# A nanobody against a mycobacterial regulator of polyketide synthase expression

A surface that mixes hydrophobic and charged side chains poses a double problem: a binder must cover the greasy parts without stripping the charges of water and leaving them unpaired. The helices and adjoining loop of this site, on a regulator of polyketide synthase expression from Mycobacteriaceae, form such a surface. All structures and binding outcomes here are computed, and none has been tested experimentally.

Target: MLGKAYGPDRLHDLVHPGIVGLIEQRRDDLLRTLETYLANGGDVRRTSEELFLHRSTLYYRLEKLTEAVGGDLSDGETRFELMLSLRLARLAGLYHPDSTDV

Starting nanobody: DVQLVESGGGLVQPGGSLRLSCAASESIASIKLMAWYRQGPGEQRELVAVIIGQSIIDYADSVKGRFTISRDNAKNMVYLLMSNLRPEDTAVYYCNRFNYEPWGQGTQVTVSS

This is the structural model for those sequences.
């Protein structure tokens, strides 16, 4: 279906470049972290609890995500674009949030 | 090596306010994570506030709602606005890149009547 029809080349046309980069680097841990952070409306505490991470680990990951995205993770337009990109990547089978040892 | 110099501490009465400043020796635009720590008498240094990029912010429970971290990359400054100060906020306050050696000398905040 949609997931199998869309490979890495189609991904560049539909998905935020920062997300593409993280997928290419096989950083499912960062993608999972970003998805959880956005789903929690930017709530750092809930995100660390949901991921079972010490907050210092979450700070480090958020630093890396901020570098990768190149934008303001609190900006509403950016958040929407990133969430759409993460959803598309999951549907395309390019990102596996359940593959981490949560 | 980025050098960080803390200032703005002093003696203040309970309920008062202070703004701490952290001056960086070079551009902090590329340094996404900046933090404030404090160390009270006989205590270990504890994290007080974190800012990542421009808008990802977290606080220690003991200061949430009273302290505000911010940064001005154009001036190479990080700030900590402290409001409704309490005696237990008495400490030396440090600015850092998140637990990164070496630490600065810090700035003393004393809350006492």
């Amino acid at each position: 279906m949609l997931g199998k029809a869309y490979g890495p080349d189609r991904l560049h046309d539909l998905v935020h470049p920062g997300i593409v980069g993280l997928i290419e680097q096989r950083r499912d841990d960062l993608l999972r972290t970003l998805e959880t952070y956005l789903a929690n409306g930017g709530d750092v505490r809930r995100t660390s609890e949901e991921l079972f991470l010490h907050r210092s680990t979450l700070y480090y990951r958020l630093e890396k995500l901020t570098e990768a995205v190149g934008g303001d993770l609190s900006d509403g337009e950016t958040r929407f674009e990133l969430m759409l990109s993460l959803r598309l990547a999951r549907l395309a089978g390019l990102y596996h949030p359940d593959s981490t040892d949560v | 090596d980025v050098q960080l110099v803390e200032s703005g501490g002093g003696l203040v009465q309970p309920g008062g306010s202070l703004r701490l400043s952290c001056a960086a020796s070079e551009s902090i635009a590329s340094i996404k994570l900046m933090a404030w720590y404090r160390q009270g008498p006989g205590e270990q240094r504890e994290l007080v506030a974190v800012i990542i990029g421009q808008s990802i912010i977290d606080y220690a429970d003991s200061v949430k709602g009273r302290f505000t971290i911010s940064r001005d990359n154009a001036k190479n400054m990080v700030y900590l606005l402290m409001s409704n100060l309490r005696p237990e906020d008495t400490a030396v306050y440090y600015c850092n890149r998140f637990n990164y050696e070496p630490w600065g000398q810090g700035t003393q905040v004393t809350v006492s009547s």

Numbering is sequential along each chain, rather than by an antibody scheme. Each design is built from, and compared with, the best so far, called the working design.

## CDR2 and its flanking loops

The first design evaluates I52W, I56Q and I57L, and is predicted to bind far more loosely, with no reliable pose. In the starting nanobody, Ile52 rests on target Tyr59, Leu62 and Glu63, and Ile56 on Tyr37, Leu62 and Leu73, while Ile57 only grazes Val44. Added bulk and polarity may both disturb this largely hydrophobic patch.

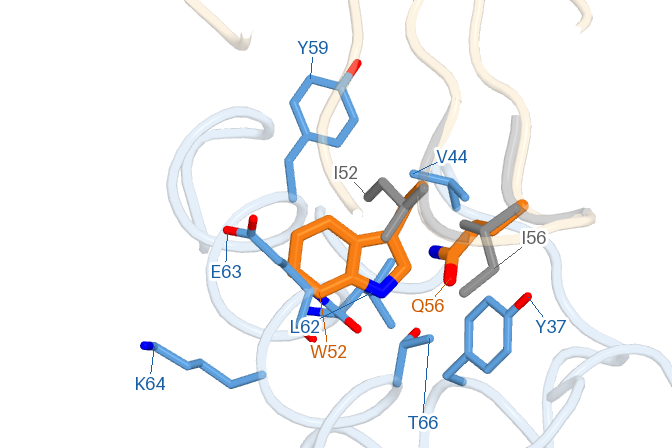
I52W and I56Q, laid onto the earlier pose near target Tyr37, Tyr59 and Leu62, with old side chains gray, new ones orange and target residues blue. Each close-up shows one of several predicted models, with close polar atoms joined by dashes; some don't hold up in repeat predictions, and the text doesn't count them.

After K32P, G53P and F98Y, predicted binding deteriorates. Pro32 keeps target Glu63 but gives up lysine's contacts with Thr66 and Glu67, and binder Ser55 loses its hydrogen bond to Asp72. Pro53, like glycine, hardly reaches target Thr66. The losses apparently outweigh gains such as Tyr98 reaching target Tyr60.

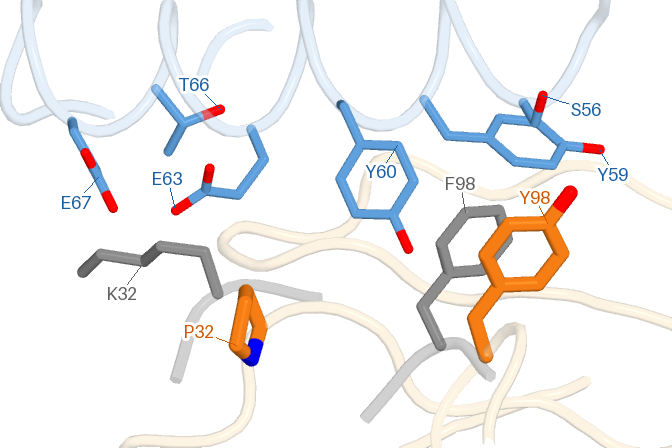
F98Y and K32P with target Tyr59, Tyr60, Glu63 and Glu67.

The variant with I31S and Y100E looks like a better binder in the model and becomes the working design. Ser31 settles against target Thr66 and Glu67, where isoleucine makes no lasting contact. Binder Lys32 gains a salt bridge to Glu67, and the Leu33 backbone a hydrogen bond to Glu63. A smaller residue may let CDR1 approach more closely, though Glu100 could contribute despite making no stable contact.

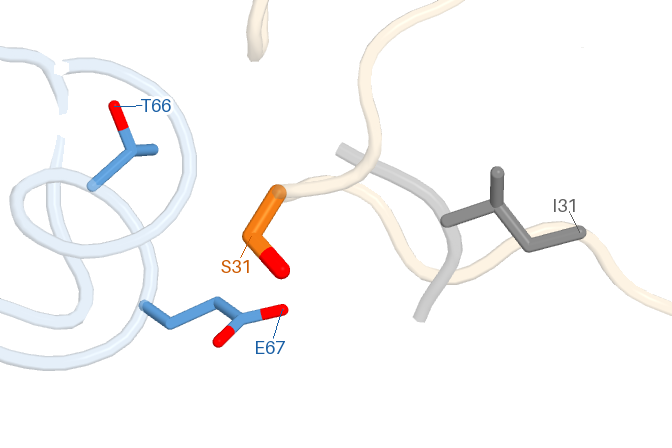
I31S beside target Thr66 and Glu67, with the old binder laid onto the new pose.

The model estimates that S31L and S55V greatly diminish binding. Leu31 loses serine's contacts, and binder Lys32 its bridge to target Glu67. Val55 lies against target Asp72 but lacks the hydroxyl that bonds to Asp72 and Ser74. Both positions seem suited to small polar residues.

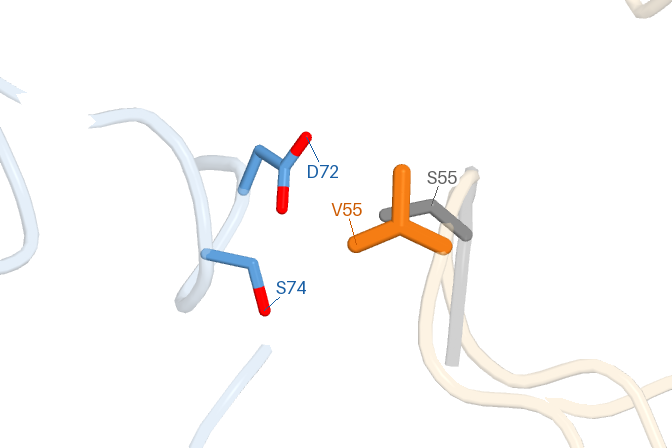
S55V with target Asp72 and Ser74.

With L33I and G53H, the result is a tighter predicted binder, and both mutations are carried forward. Ile33 adds target Tyr60 to its contacts with Tyr59 and Glu63, though the backbone hydrogen bond goes. His53 covers target Thr66, which glycine only brushes. Binder Phe98 also gains Tyr60, while Leu47 leaves target Tyr59. Broader packing plausibly explains the improvement.

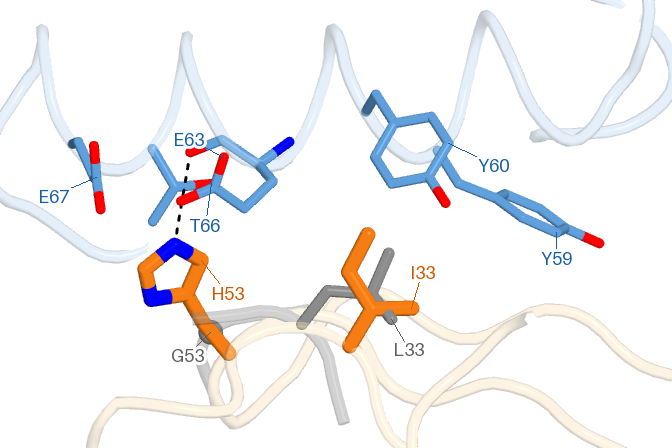
L33I and G53H with target Tyr59, Tyr60, Glu63 and Thr66.

## Around target Arg55 and Tyr59

Modelled binding falls sharply after K32R and D58H, leaving no dependable pose. Binder Lys32 by now only skims target Glu63, whereas Asp58 forms a salt bridge with target Arg55, hydrogen-bonds to Tyr59 and lies against Val44. Losing that carboxylate is the likelier cause.

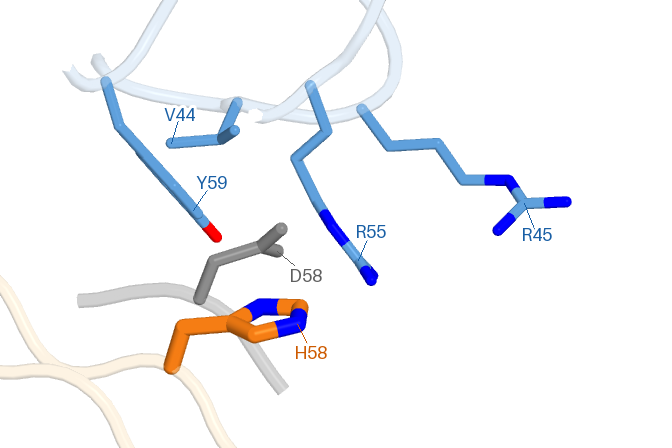
D58H with target Val44, Arg45, Arg55 and Tyr59.

The S55V, Y59R and F98W variant looks far worse, and the model cannot place it with confidence. Valine removes the hydrogen bond from binder Ser55 to target Asp72. Arginine adds positive charge where the backbone of binder Tyr59 bonds to target Arg45, and tryptophan may crowd the seat of Phe98 on target Ser56, Tyr59 and Tyr60.

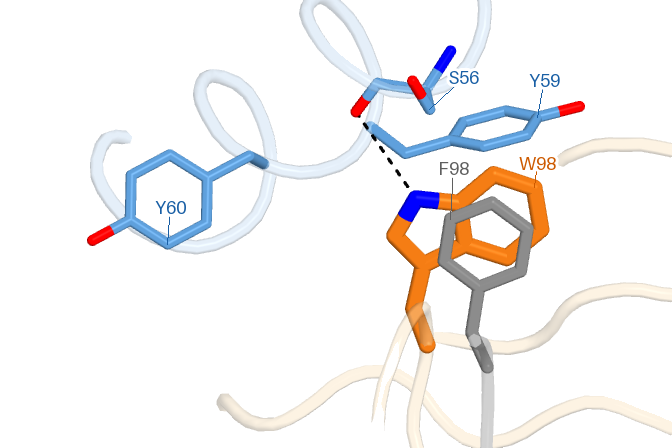
F98W with target Ser56, Tyr59 and Tyr60.

By the model's estimate, I33L, I56F and D58F severely weaken binding, and no convincing pose remains. Leu33 restores a residue tolerated earlier, so suspicion falls on the phenylalanines. One may overfill the space of Ile56 against target Leu62 and Leu73, and the other cannot supply the charge that pairs with target Arg55.

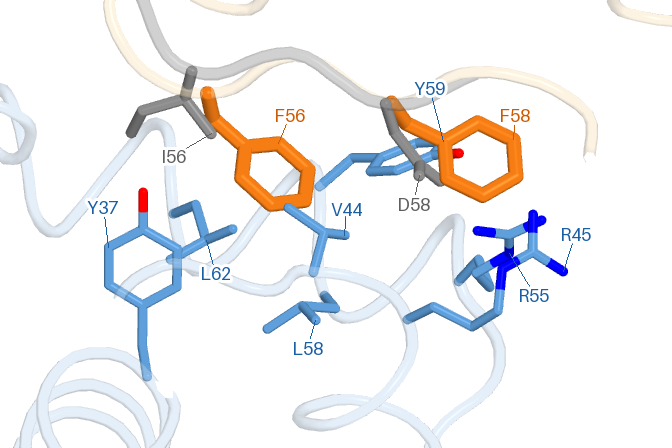
D58F and I56F, laid onto the earlier pose near target Tyr37, Val44, Arg55 and Leu62.

The design with H53S and F98Y is predicted to bind about as tightly as the working design, which stays. Ser53 has less hold on target Thr66 than histidine, while Tyr98 keeps the ring contacts with target Ser56, Tyr59 and Tyr60. Binder Lys64 comes near the like-charged target Arg45. Either the changes matter little or they cancel.

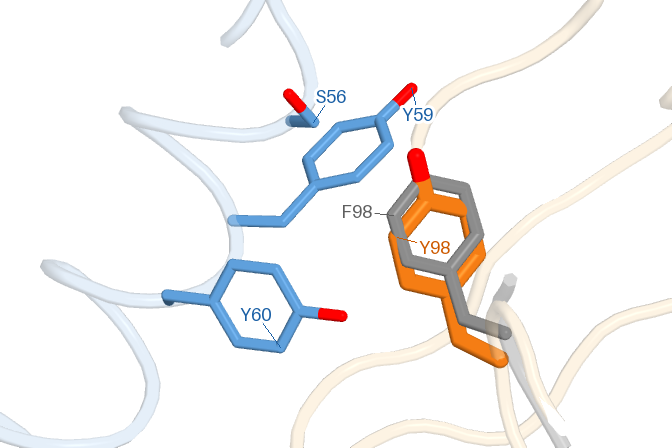
F98Y with target Ser56, Tyr59 and Tyr60.

Computed binding deteriorates steeply after S55D, D58Q and Y59K, with no trustworthy pose. Each mutation is electrostatically suspect: Asp55 would face target Asp72, Gln58 withdraws the countercharge for target Arg55, and Lys59 would sit near target Arg45.

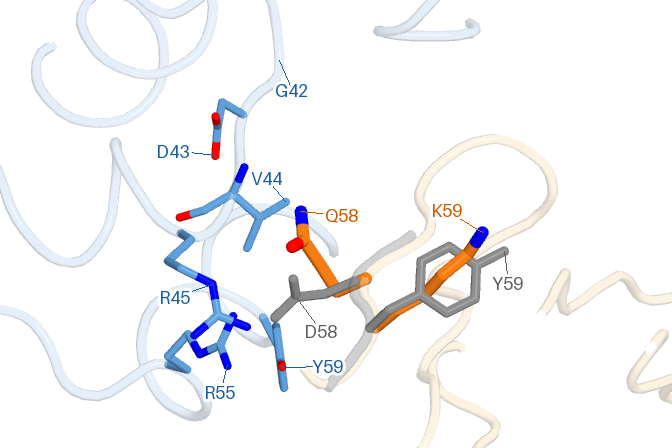
D58Q and Y59K, laid onto the earlier pose near target Val44, Arg45, Arg55 and Tyr59.

The V50P and Y59K variant looks like a worse binder in the model. Pro50 still meets target Tyr59, but Lys59 loses the backbone hydrogen bond to target Arg45. Although binder Ile57 picks up target Tyr59, Ile52 leaves Tyr59 and Leu62, and Ile33 leaves Tyr60. Proline may distort the strand leading into CDR2.

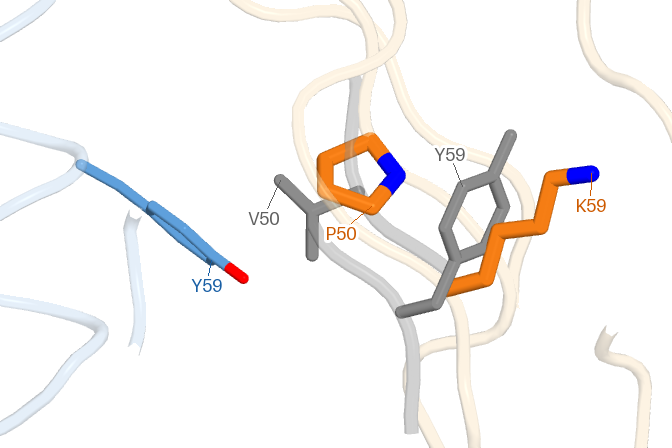
Y59K and V50P with target Tyr59.

The model estimates a large loss of binding from K32Y and D58S and finds no secure pose. Tyrosine replaces a lysine with little contact. Serine, although polar, is shorter than Asp58 and uncharged, which again points to the salt bridge with target Arg55.

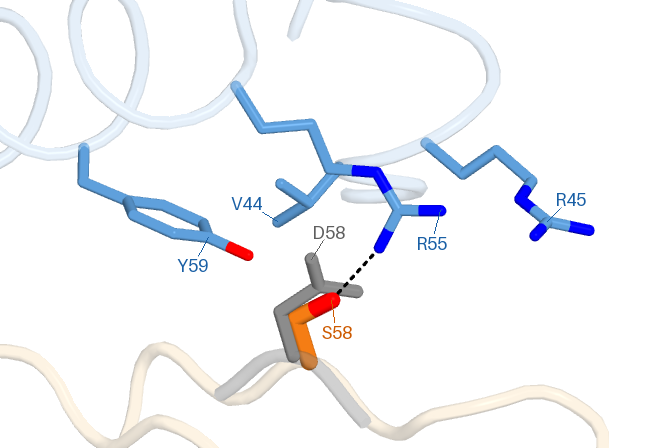
D58S with target Val44, Arg45, Arg55 and Tyr59.

## From the helix face to the Asp72 loop

Combining I52T and H53V gives a much looser predicted binder whose pose is uncertain. Threonine keeps the branching of Ile52 but offers less hydrocarbon to target Tyr59 and Leu62, while valine removes the ring lying on target Thr66. Since position 53 accepts serine, position 52 seems the more sensitive.

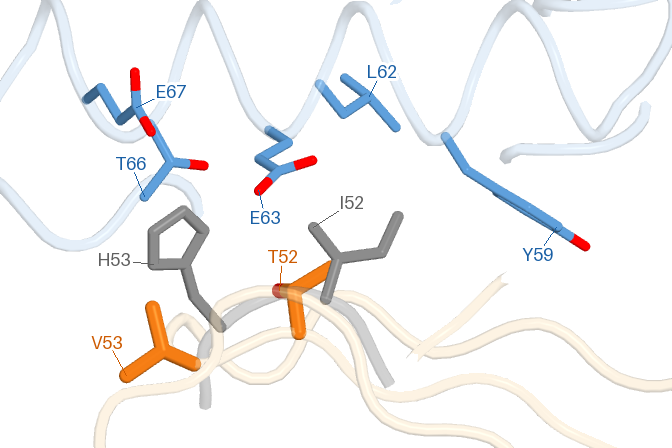
I52T and H53V with target Tyr59, Leu62, Glu63 and Thr66.

After H53Q and S55R, predicted binding declines. Gln53 maintains contact with target Thr66, and Arg55 replaces serine's hydrogen bond to target Asp72 with a salt bridge while also touching Ser74. These contacts do not explain the decline, but they show that a new charge pair is no guarantee of improvement.

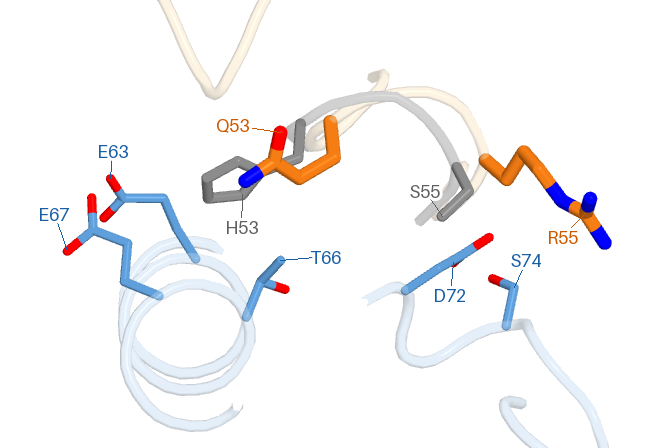
H53Q and S55R with target Thr66, Asp72 and Ser74.

The I33M, I52R and F98L variant looks far worse in the model, without a credible pose. All three original residues touch target Tyr59. Methionine adds flexibility, leucine removes an aromatic ring, and arginine brings charge toward target Leu62, so the shared packing probably suffers.

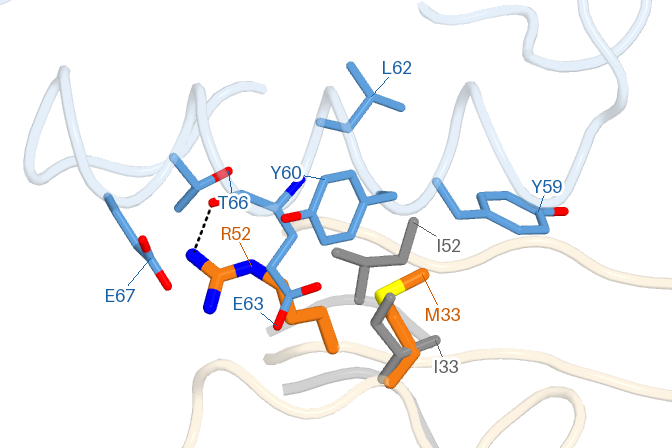
I52R and I33M with target Tyr59, Tyr60, Leu62 and Glu63.

The model estimates that V50Y and D58I greatly reduce binding, and the pose becomes unreliable. Tyrosine may be too large where Val50 meets target Tyr59. Isoleucine can reproduce neither of the polar bonds from Asp58 to target Arg55 and Tyr59.

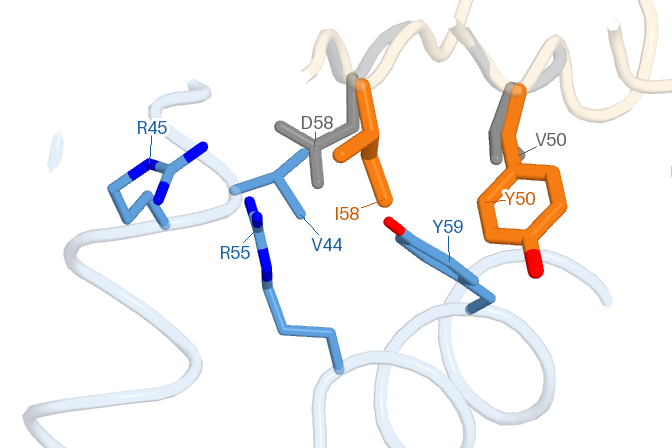
D58I and V50Y, laid onto the earlier pose near target Val44, Arg55 and Tyr59.

With I52L, I56Y and F98H, the design is predicted to bind far more loosely and has no well-defined pose. Leucine reshapes the contact with target Tyr59 and Leu62, tyrosine adds bulk where Ile56 meets Leu62 and Leu73, and histidine offers target Tyr59 a smaller, more polar ring. Their individual effects cannot be separated.

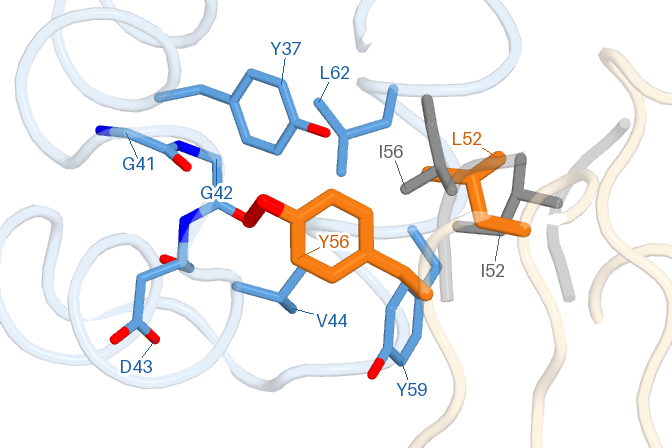
I56Y and I52L with target Tyr37, Val44, Tyr59 and Leu62.

After I33P, Q54T and F98Y, predicted binding improves, and all three are kept. Thr54 hydrogen-bonds to target Asp72, where glutamine has no persistent contact. Packing actually shrinks: Pro33 retains only target Glu63, Tyr98 keeps Ser56 and Tyr59 but loses Tyr60, and binder Ile52 leaves Glu63. Binder Lys64 again nears target Arg45. The new hydrogen bond, perhaps with a stiffer CDR1, may outweigh these costs.

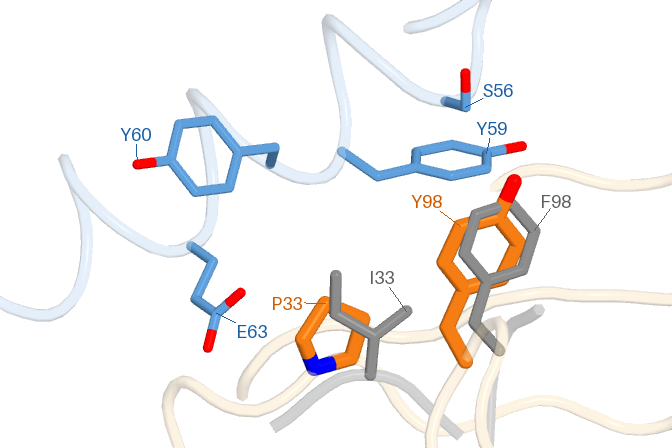
F98Y and I33P with target Ser56, Tyr59, Tyr60 and Glu63.

## The interface as a whole

This last design is the best overall. It differs from the start by I31S, L33P, G53H, Q54T, F98Y and Y100E, and is predicted to bind far better, with a confidently modelled interface.

Final nanobody: DVQLVESGGGLVQPGGSLRLSCAASESIASSKPMAWYRQGPGEQRELVAVIIHTSIIDYADSVKGRFTISRDNAKNMVYLLMSNLRPEDTAVYYCNRYNEEPWGQGTQVTVSS

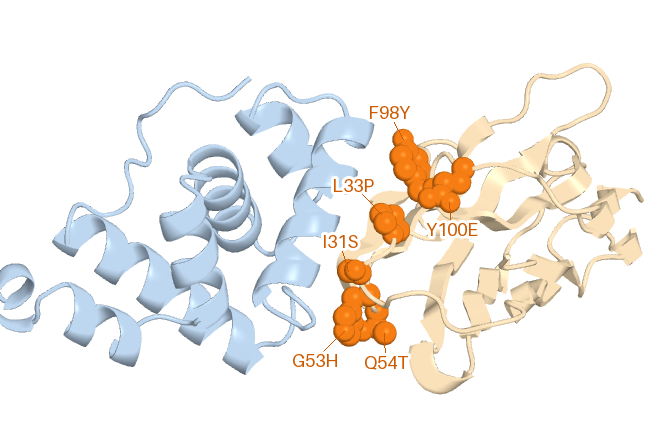
The final complex, with the target pale blue, the binder pale orange and side chains that differ from the start as orange spheres.

The predictions favor an interface centered on CDR2. Compact aliphatic residues, binder Val50, Ile52 and Ile56, cover target Tyr59, Leu62, Tyr37 and Leu73, with phenylalanine or tyrosine at binder position 98 also against Tyr59. Binder Asp58 supplies a carboxylate for target Arg55 and Tyr59, and Asp61 pairs with target Arg45. At the edge, the small hydroxyl residues Thr54 and Ser55 bond to target Asp72, Ser31 and His53 cover target Thr66, and Lys32 pairs with target Glu63.

The predictions disfavor replacing binder Asp58, Ile52, Ile56 or Ser55, putting a large hydrophobic residue at position 31, or adding positive charge at binder position 59. Because mutations always come in groups here, these are recurring patterns rather than isolated effects.